# Fitting a helical minibinder to a UPF0102 protein

A tryptophan sits on a loop of the UPF0102 protein FD163_1630, from Alphaproteobacteria, two positions from a phenylalanine. That loop, a helix rich in hydrophobic residues and a neighbouring strand make up most of the site, and an 84-residue minibinder lies across it. Every structure and binding outcome here is a computer prediction, and none has been measured.

The target sequence, which may be one domain of the protein: MRSPRPRKSRQSAEKYGRFGEFAAAILLTLSGYQVLEWRKKTFMGELDLVARRGNFLVFVEVKVRKTLDEAQFAISVSQQKRIIKAASLYCHKRHWTQNFTWRYDVVAIAPWRFPRHIIDAFRPIN

The starting binder: DDDDEEELEKMMDEEGEEGKELVELFSKAFKLFKSPSPYFSKEFNKILRKLRRKIRNKPQSFPLLMKLIFILMEDDDDDDDDDD

A model of the two together, with the target as the first chain:
Amino acid sequence: MRSPRPRKSRQSAEKYGRFGEFAAAILLTLSGYQVLEWRKKTFMGELDLVARRGNFLVFVEVKVRKTLDEAQFAISVSQQKRIIKAASLYCHKRHWTQNFTWRYDVVAIAPWRFPRHIIDAFRPIN
Amino acid sequence: DDDDEEELEKMMDEEGEEGKELVELFSKAFKLFKSPSPYFSKEFNKILRKLRRKIRNKPQSFPLLMKLIFILMEDDDDDDDDDD
């Protein structure tokens, strides 16, 4: 059982996210998406990637872990809510976004595994 | 990172002309990714579109692209995974 090491664990997550974002941007582009924003800062937090394909405007959270399962389950409910709020701020400032269907995806990345793109991974709760 | 750059150069030597072009595009994208970003976002997207076109025109290049991605992810992931 490990003692808490918040600083090291946090730095590791930021490091993995940076290169994971690069890999995700490439894979999304290969899948026909156009990457619009990369590490877009808002008052409510940072959006890893903003992309579009067809009529969808997609906010992509990237998770990199040793296994795809760890990466897929690395996004907490509080993180999901923060991403949705940040996306709302992004769209509020950009009238053109109202013409698109908004979607929230996860890209899970692990070494030597084909990435798992989880489309519509979470939704806002009204 | 010197280890990443050396490995990319080795892969260029091993993959022939088609692979060299792919590795060069990948390397350019990676260097732009590491630079200060606001003025280079459009250039980054240009390179990503070139990568997409090359893979679409020569799909057999896709395994090399995945290998390049995995090399970068392995270099950053292996030393920091102390989770329970």

At the start, the binder's second helix surrounds target Phe22 with Phe26, Ala29, Phe30 and Phe33. Its third helix runs past target Ala25, Thr29 and Leu30, and its fourth reaches from target Phe114 and Trp112 to Phe19. Each round makes one or two mutations in the binder and compares the variant with the best design so far.

## The strand and the central helix

What is S41R likely to do to binding? Likely enhance it. Ser41, on the binder's third helix, has no lasting contact with the target. Arginine is long enough to form a salt bridge with target Glu37 and lie against Trp38, while binder Phe33 picks up target Glu21. A positive tip on a partly hydrophobic stem plausibly suits an acid next to an aromatic ring. S41R is carried forward.

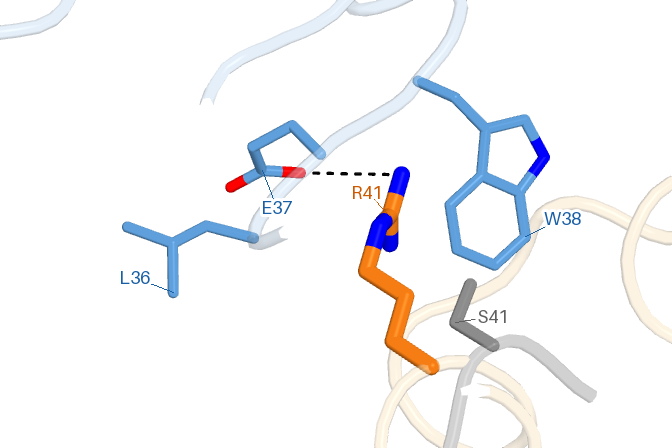
S41R beside target Leu36, Glu37 and Trp38, with the old side chain in gray, the new one in orange and target residues in blue. Throughout, dashed lines are the polar contacts of just the one model drawn; the description keeps to bonds found in a majority of the models.

Would you keep a variant with F40L and M73A, or drop it? Drop it; predicted binding suffers badly. Phe40, on the binder's third helix, only grazes target Trp38, while Met73, on the fourth, rests against target Phe19. The variant cannot be placed on the target with confidence, so its contacts are unknown. Shrinking methionine to alanine may leave a gap beside Phe19, but either mutation could be responsible.

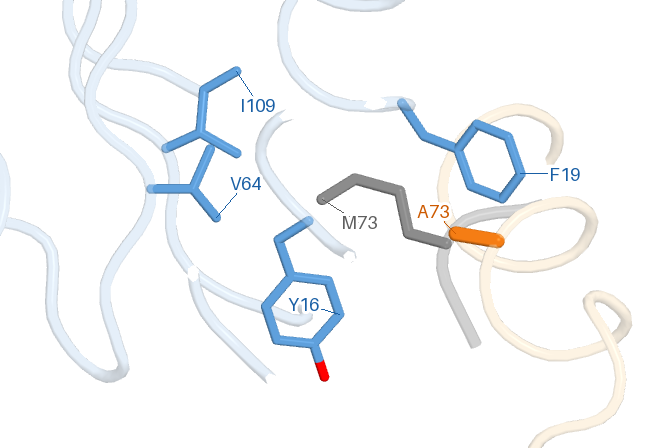
M73A, laid onto the earlier design's pose, with target Tyr16, Phe19, Val64 and Ile109.

Could F26M with L48K cost the binder some of its grip on the target? Yes, the predicted grip loosens sharply. Binder Phe26 meets target Phe22 and Ile26, and Leu48, on the third helix, meets target Thr29. Once again no reliable arrangement of the two proteins emerges. Losing a ring and putting a charge against the target's helix could each do harm, and this round cannot separate them.

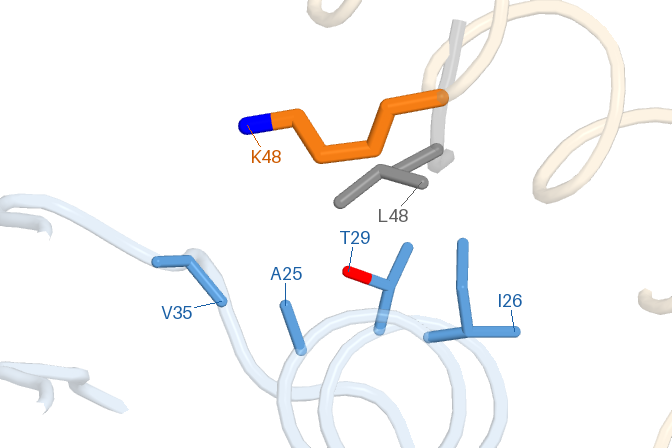
L48K with target Ala25, Ile26, Thr29 and Val35.

What are F26L and L32R, both on the second helix, likely to do to binding? Likely diminish it greatly. Leucine at 26 still reaches target Phe22 but no longer Ile26, and arginine at 32 gives up a faint touch on target Trp38. The binder moves, gaining contacts with target Pro111 and Pro115, while its Phe70 leaves Arg113 and its Leu72 leaves Phe22. Both replacements of Phe26 appear in poor variants, which suggests the ring matters, though neither comes alone.

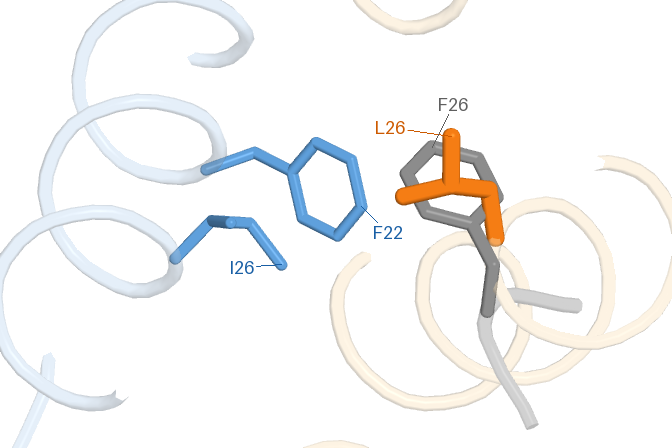
F26L with target Phe22 and Ile26.

## Along the binder's fourth helix

Would you keep the M66F variant or drop it? Drop it; modelled binding is far weaker. Binder Met66 lies against target Phe114, and phenylalanine keeps that contact. However, the binder settles differently, and its Phe40 replaces Arg41 against target Trp38. A rigid ring may not fit where a flexible chain does, forcing a rearrangement felt across the interface.

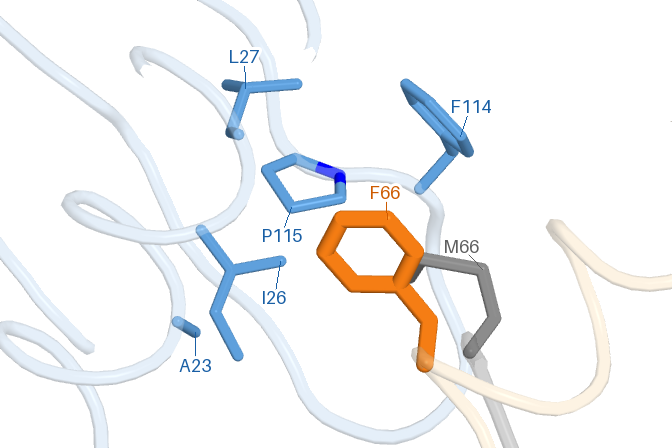
M66F with target Ala23, Ile26, Leu27, Phe114 and Pro115.

Could D78E cost the binder some of its grip? No, the predicted grip stays about as before. Position 78 lies in the acidic end of the fourth helix, and neither aspartate nor glutamate holds a contact with the target there. The charge is unchanged and the extra length finds no partner, so the best design so far keeps Asp78.

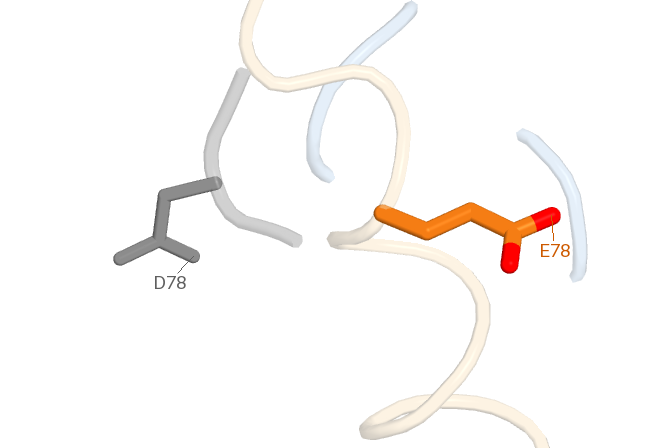
D78E, with the old binder laid onto the new pose and no target residue close enough to draw.

What is D76Q likely to do to binding? Likely little or nothing. Binder Asp76 rests against target Phe19, whereas glutamine rests against Tyr16. One aromatic neighbour is traded for another, and the negative charge appears dispensable. The mutation is not carried forward.

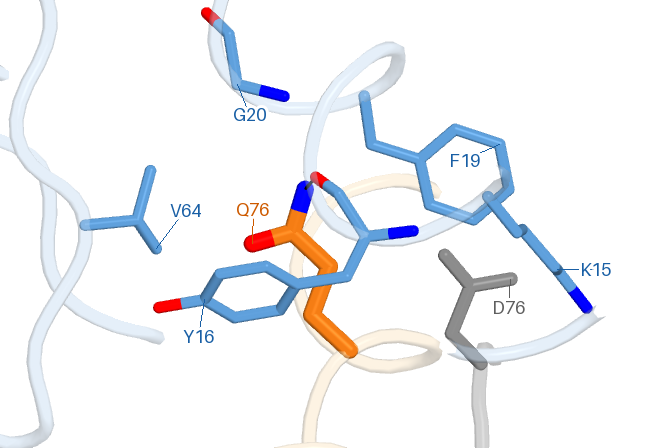
D76Q, with the old binder laid onto the new pose, near target Lys15, Tyr16, Phe19, Gly20 and Val64.

## The flanks of the site

Would you keep R41E with F62Q, or drop the pair? Drop it; predicted binding suffers. Glutamate at 41 replaces the salt bridge with a negative charge close to target Glu37 and no longer lies against Trp38. On the fourth helix, Phe62 spans target Leu30 and Phe114, but glutamine only brushes Phe114. The binder also moves, bringing its Phe33 to target Phe19. Charge repulsion and lost hydrophobic contact are both reasonable explanations, and their shares are unknown.

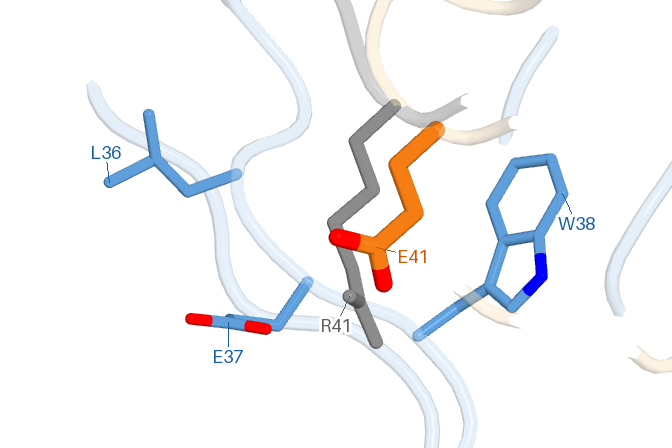
R41E with target Leu36, Glu37 and Trp38.

Could M66L with D76E cost the binder some of its grip? No, the computed grip is much the same. Leucine at 66 meets target Phe114 just as methionine does, and glutamate at 76 keeps target Phe19 while adding Tyr16. Both mutations preserve the character of the side chain and seem tolerated, at least together. The best design so far stays as it is.

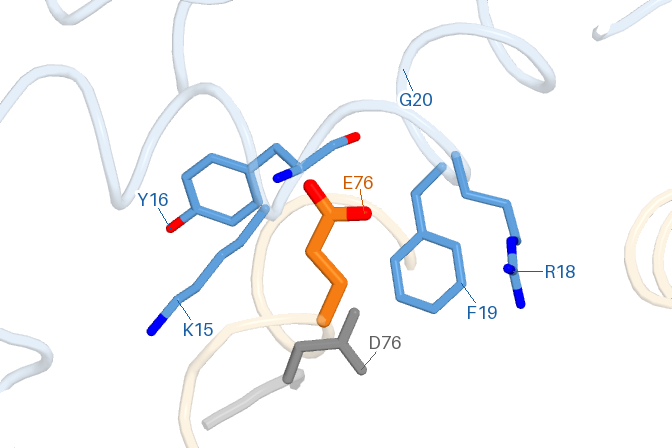
D76E with target Lys15, Tyr16, Arg18, Phe19 and Gly20.

What are D4E and I71L likely to do to binding? Likely enhance it. Asp4, on the binder's first helix, only just reaches target Trp112, and Ile71, on the fourth, has no stable partner. Afterwards both Glu4 and Leu71 lie against that tryptophan. Glutamate is one carbon longer and leucine branches farther from the backbone, which may let them cover more of the broad ring. The credit belongs to the pair, and both are carried forward.

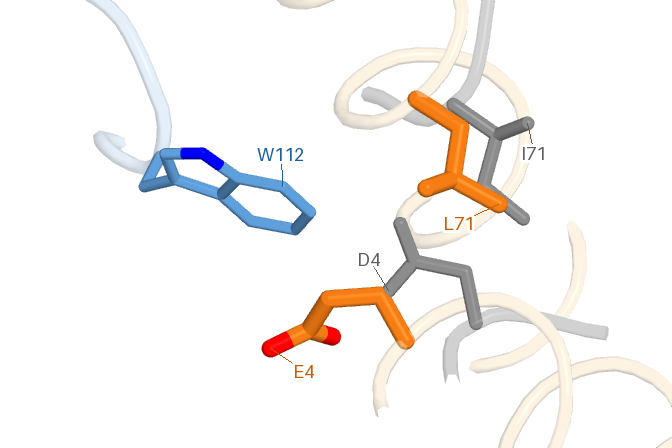
D4E and I71L with target Trp112.

Would you keep S27K with N45I, or drop them? Drop them; binding is predicted to weaken. Binder position 27 makes no lasting contact as serine or lysine. Asn45, on the third helix, hydrogen-bonds to the backbone of target Val35, and isoleucine trades that bond for nonpolar contact with Val35, Leu36 and Glu37.

The binder repositions. Its Arg41 finds the backbone of target Arg39 but loses the salt bridge to Glu37, its Phe33 loses a backbone hydrogen bond to Trp38, and its Glu4 leaves Trp112. Asn45 may hold the binder in register along the strand, although S27K could also contribute.

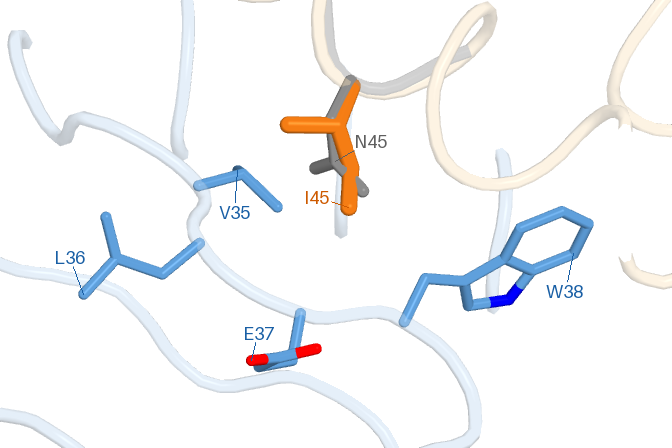
N45I, with the old binder laid onto the new pose, beside target Val35, Leu36, Glu37 and Trp38.

## The target's helix and the aromatic loop

Could L48E cost the binder some of its grip? Yes, the predicted loss is severe. In the best design so far, Leu48 covers target Ala25, Ile26 and Thr29. With glutamate there, no trustworthy complex is obtained. This time the mutation comes alone, and together with the earlier lysine variant it suggests that this largely nonpolar patch is a poor place to bury a charge of either sign.

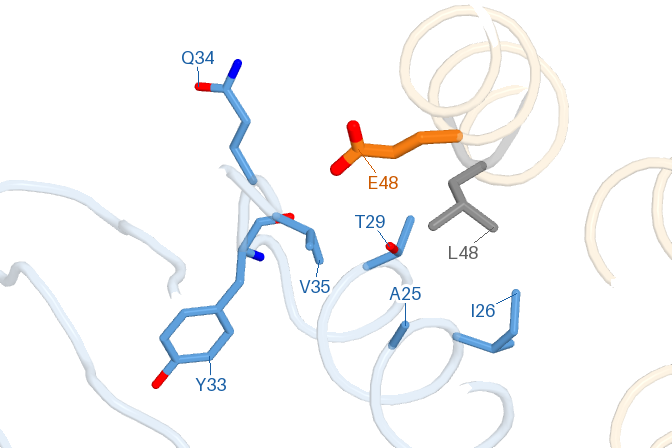
L48E with target Ala25, Ile26, Thr29, Tyr33, Gln34 and Val35.

What is I69Y likely to do to binding? Likely diminish it a great deal. Ile69, on the binder's fourth helix, sits against target Ile26, but tyrosine reaches Ala23 and Pro115 instead. The binder is displaced: its Leu71 leaves target Trp112, its Met73 leaves Gly20, and its Phe33 loses the backbone bond to Trp38. The long ring with its polar tip is probably too large for the space isoleucine fills.

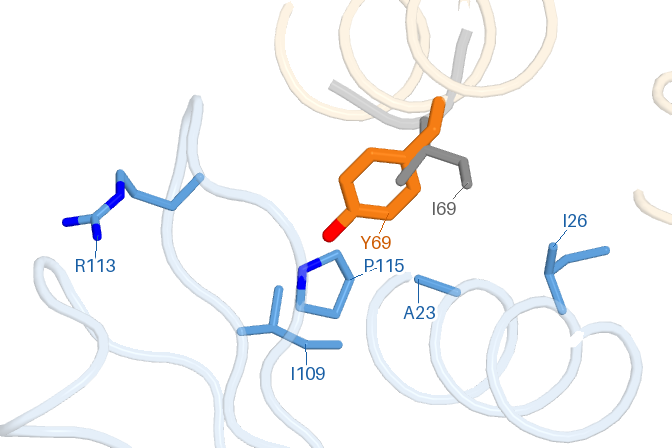
I69Y with target Ala23, Ile26, Ile109, Arg113 and Pro115.

Would you keep M66F or drop it, now that the binder has Glu4 and Leu71? Drop it; predicted binding again falls steeply. The ring adds target Ala23, Leu27 and Pro115 to the existing contact with Phe114, and binder Ile69 and Phe70 find new partners too. Yet as the binder moves, its Glu4 leaves target Trp112, its Leu48 leaves Ala25, and its Phe33 loses the backbone bond to Trp38. A side chain can apparently gain neighbours while spoiling the fit as a whole.

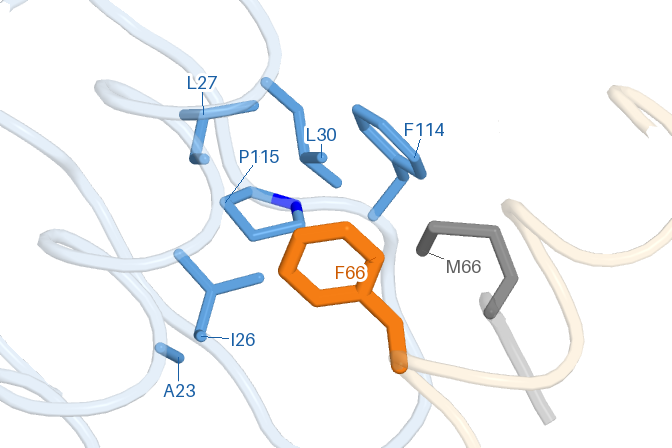
M66F with target Ala23, Ile26, Leu27, Leu30, Phe114 and Pro115.

## Around the aromatic side chains

Could R49Q with K67M cost the binder some of its grip? No, the predicted grip tightens. Arg49, on the third helix, skims target Thr29, and glutamine lightly touches Tyr33 and Gln34 as well. On the fourth helix, Lys67 hardly reaches target Trp112, whereas methionine settles against it. Binder Arg52 also gains a hydrogen bond to the backbone of Thr29. An uncharged, flexible chain on the tryptophan is an appealing explanation, but neither mutation is tested alone. Both are carried forward.

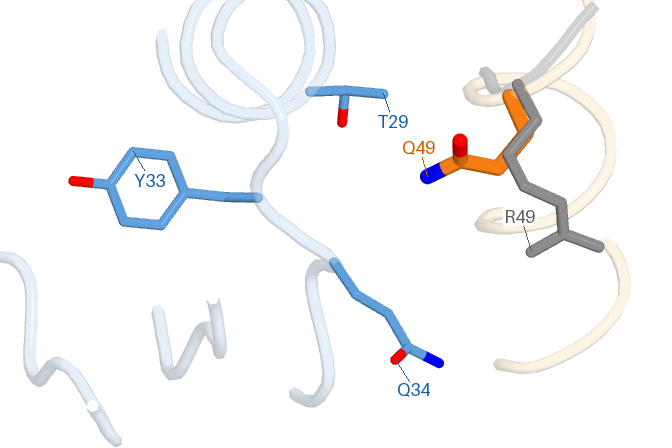
R49Q with target Thr29, Tyr33 and Gln34.

What is M66K likely to do to binding? Likely diminish it. Lysine still meets target Phe114, but the binder changes position. It gains contacts with target Lys15, Tyr16 and Trp38, while its Met67 and Leu71 come off Trp112 and its Met73 leaves Val64. With leucine tolerated and phenylalanine disfavored, position 66 seems to need a hydrophobic chain of moderate size and no charge.

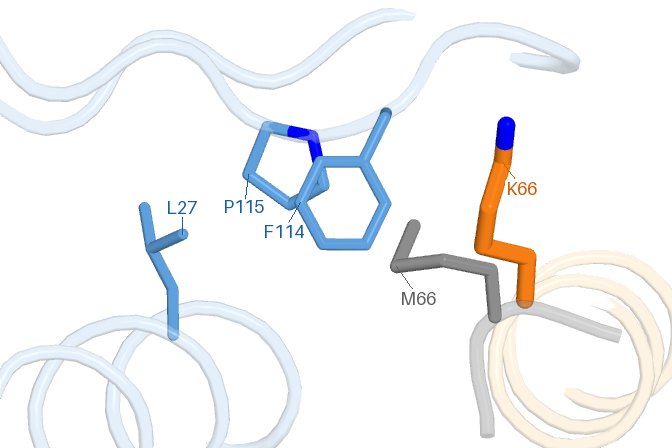
M66K with target Leu27, Phe114 and Pro115.

Would you keep the F44Y variant or drop it? Drop it; modelled binding suffers. Phe44, on the binder's third helix, touches target Phe22, Ala25 and Trp38, and tyrosine retains only Trp38. Binder Arg41 also loses Trp38, although Glu74 gains a hydrogen bond to target Trp112. The added hydroxyl probably fits poorly in this hydrophobic space and draws the ring away from the target's helix.

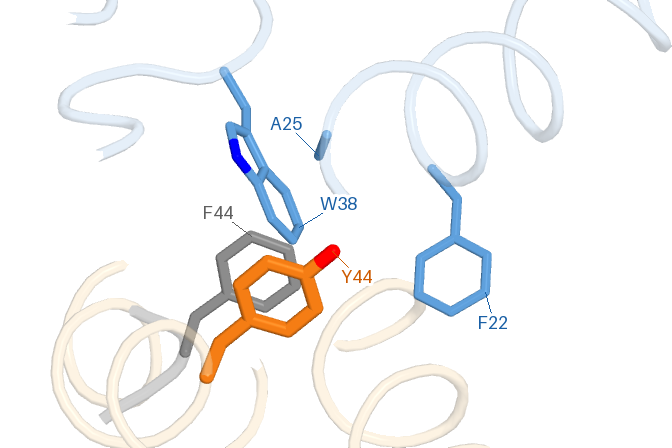
F44Y with target Phe22, Ala25 and Trp38.

## What this target wants from a binder

The best design overall carries D4E, S41R, R49Q, K67M and I71L. It is predicted to bind far better than the starting design, and its interface is modelled with confidence.

Its sequence: DDDEEEELEKMMDEEGEEGKELVELFSKAFKLFKSPSPYFRKEFNKILQKLRRKIRNKPQSFPLLMMLIFLLMEDDDDDDDDDD

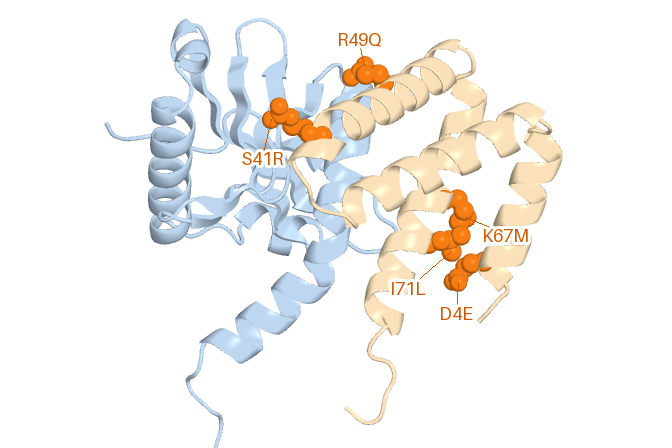
The final complex, with the target in pale blue, the binder in pale orange and the side chains that differ from the start as orange spheres.

The predictions favor a close-fitting hydrophobic centre over the target's Phe19, Phe22, Ala25, Ile26 and Leu30. The binder supplies phenylalanines at 26, 30, 33, 44 and 62, along with Leu48, Ile69 and Met73. The evidence is most direct for Phe44, Leu48 and Ile69, each changed alone. Positions 26, 62 and 73 are changed only in pairs, and 30 and 33 are judged from contacts only.

At the target's loop, the predictions favor covering Trp112, here with binder Glu4, Met67 and Leu71 joining Phe70 and Glu74, and placing methionine or perhaps leucine at 66 against Phe114. Along the strand they favor polar partners: binder Arg41 for target Glu37 and Trp38, and probably Asn45 for the backbone of Val35. Binder positions 76 and 78 accept the similar polar residues tried.

The predictions disfavor a charge at binder position 48 or 66, an aromatic ring at 66 or 69, a hydroxyl on the ring at 44, and probably an acid facing target Glu37. The gains all come in rounds that give loosely engaged positions at the rim a partner while leaving the centre intact.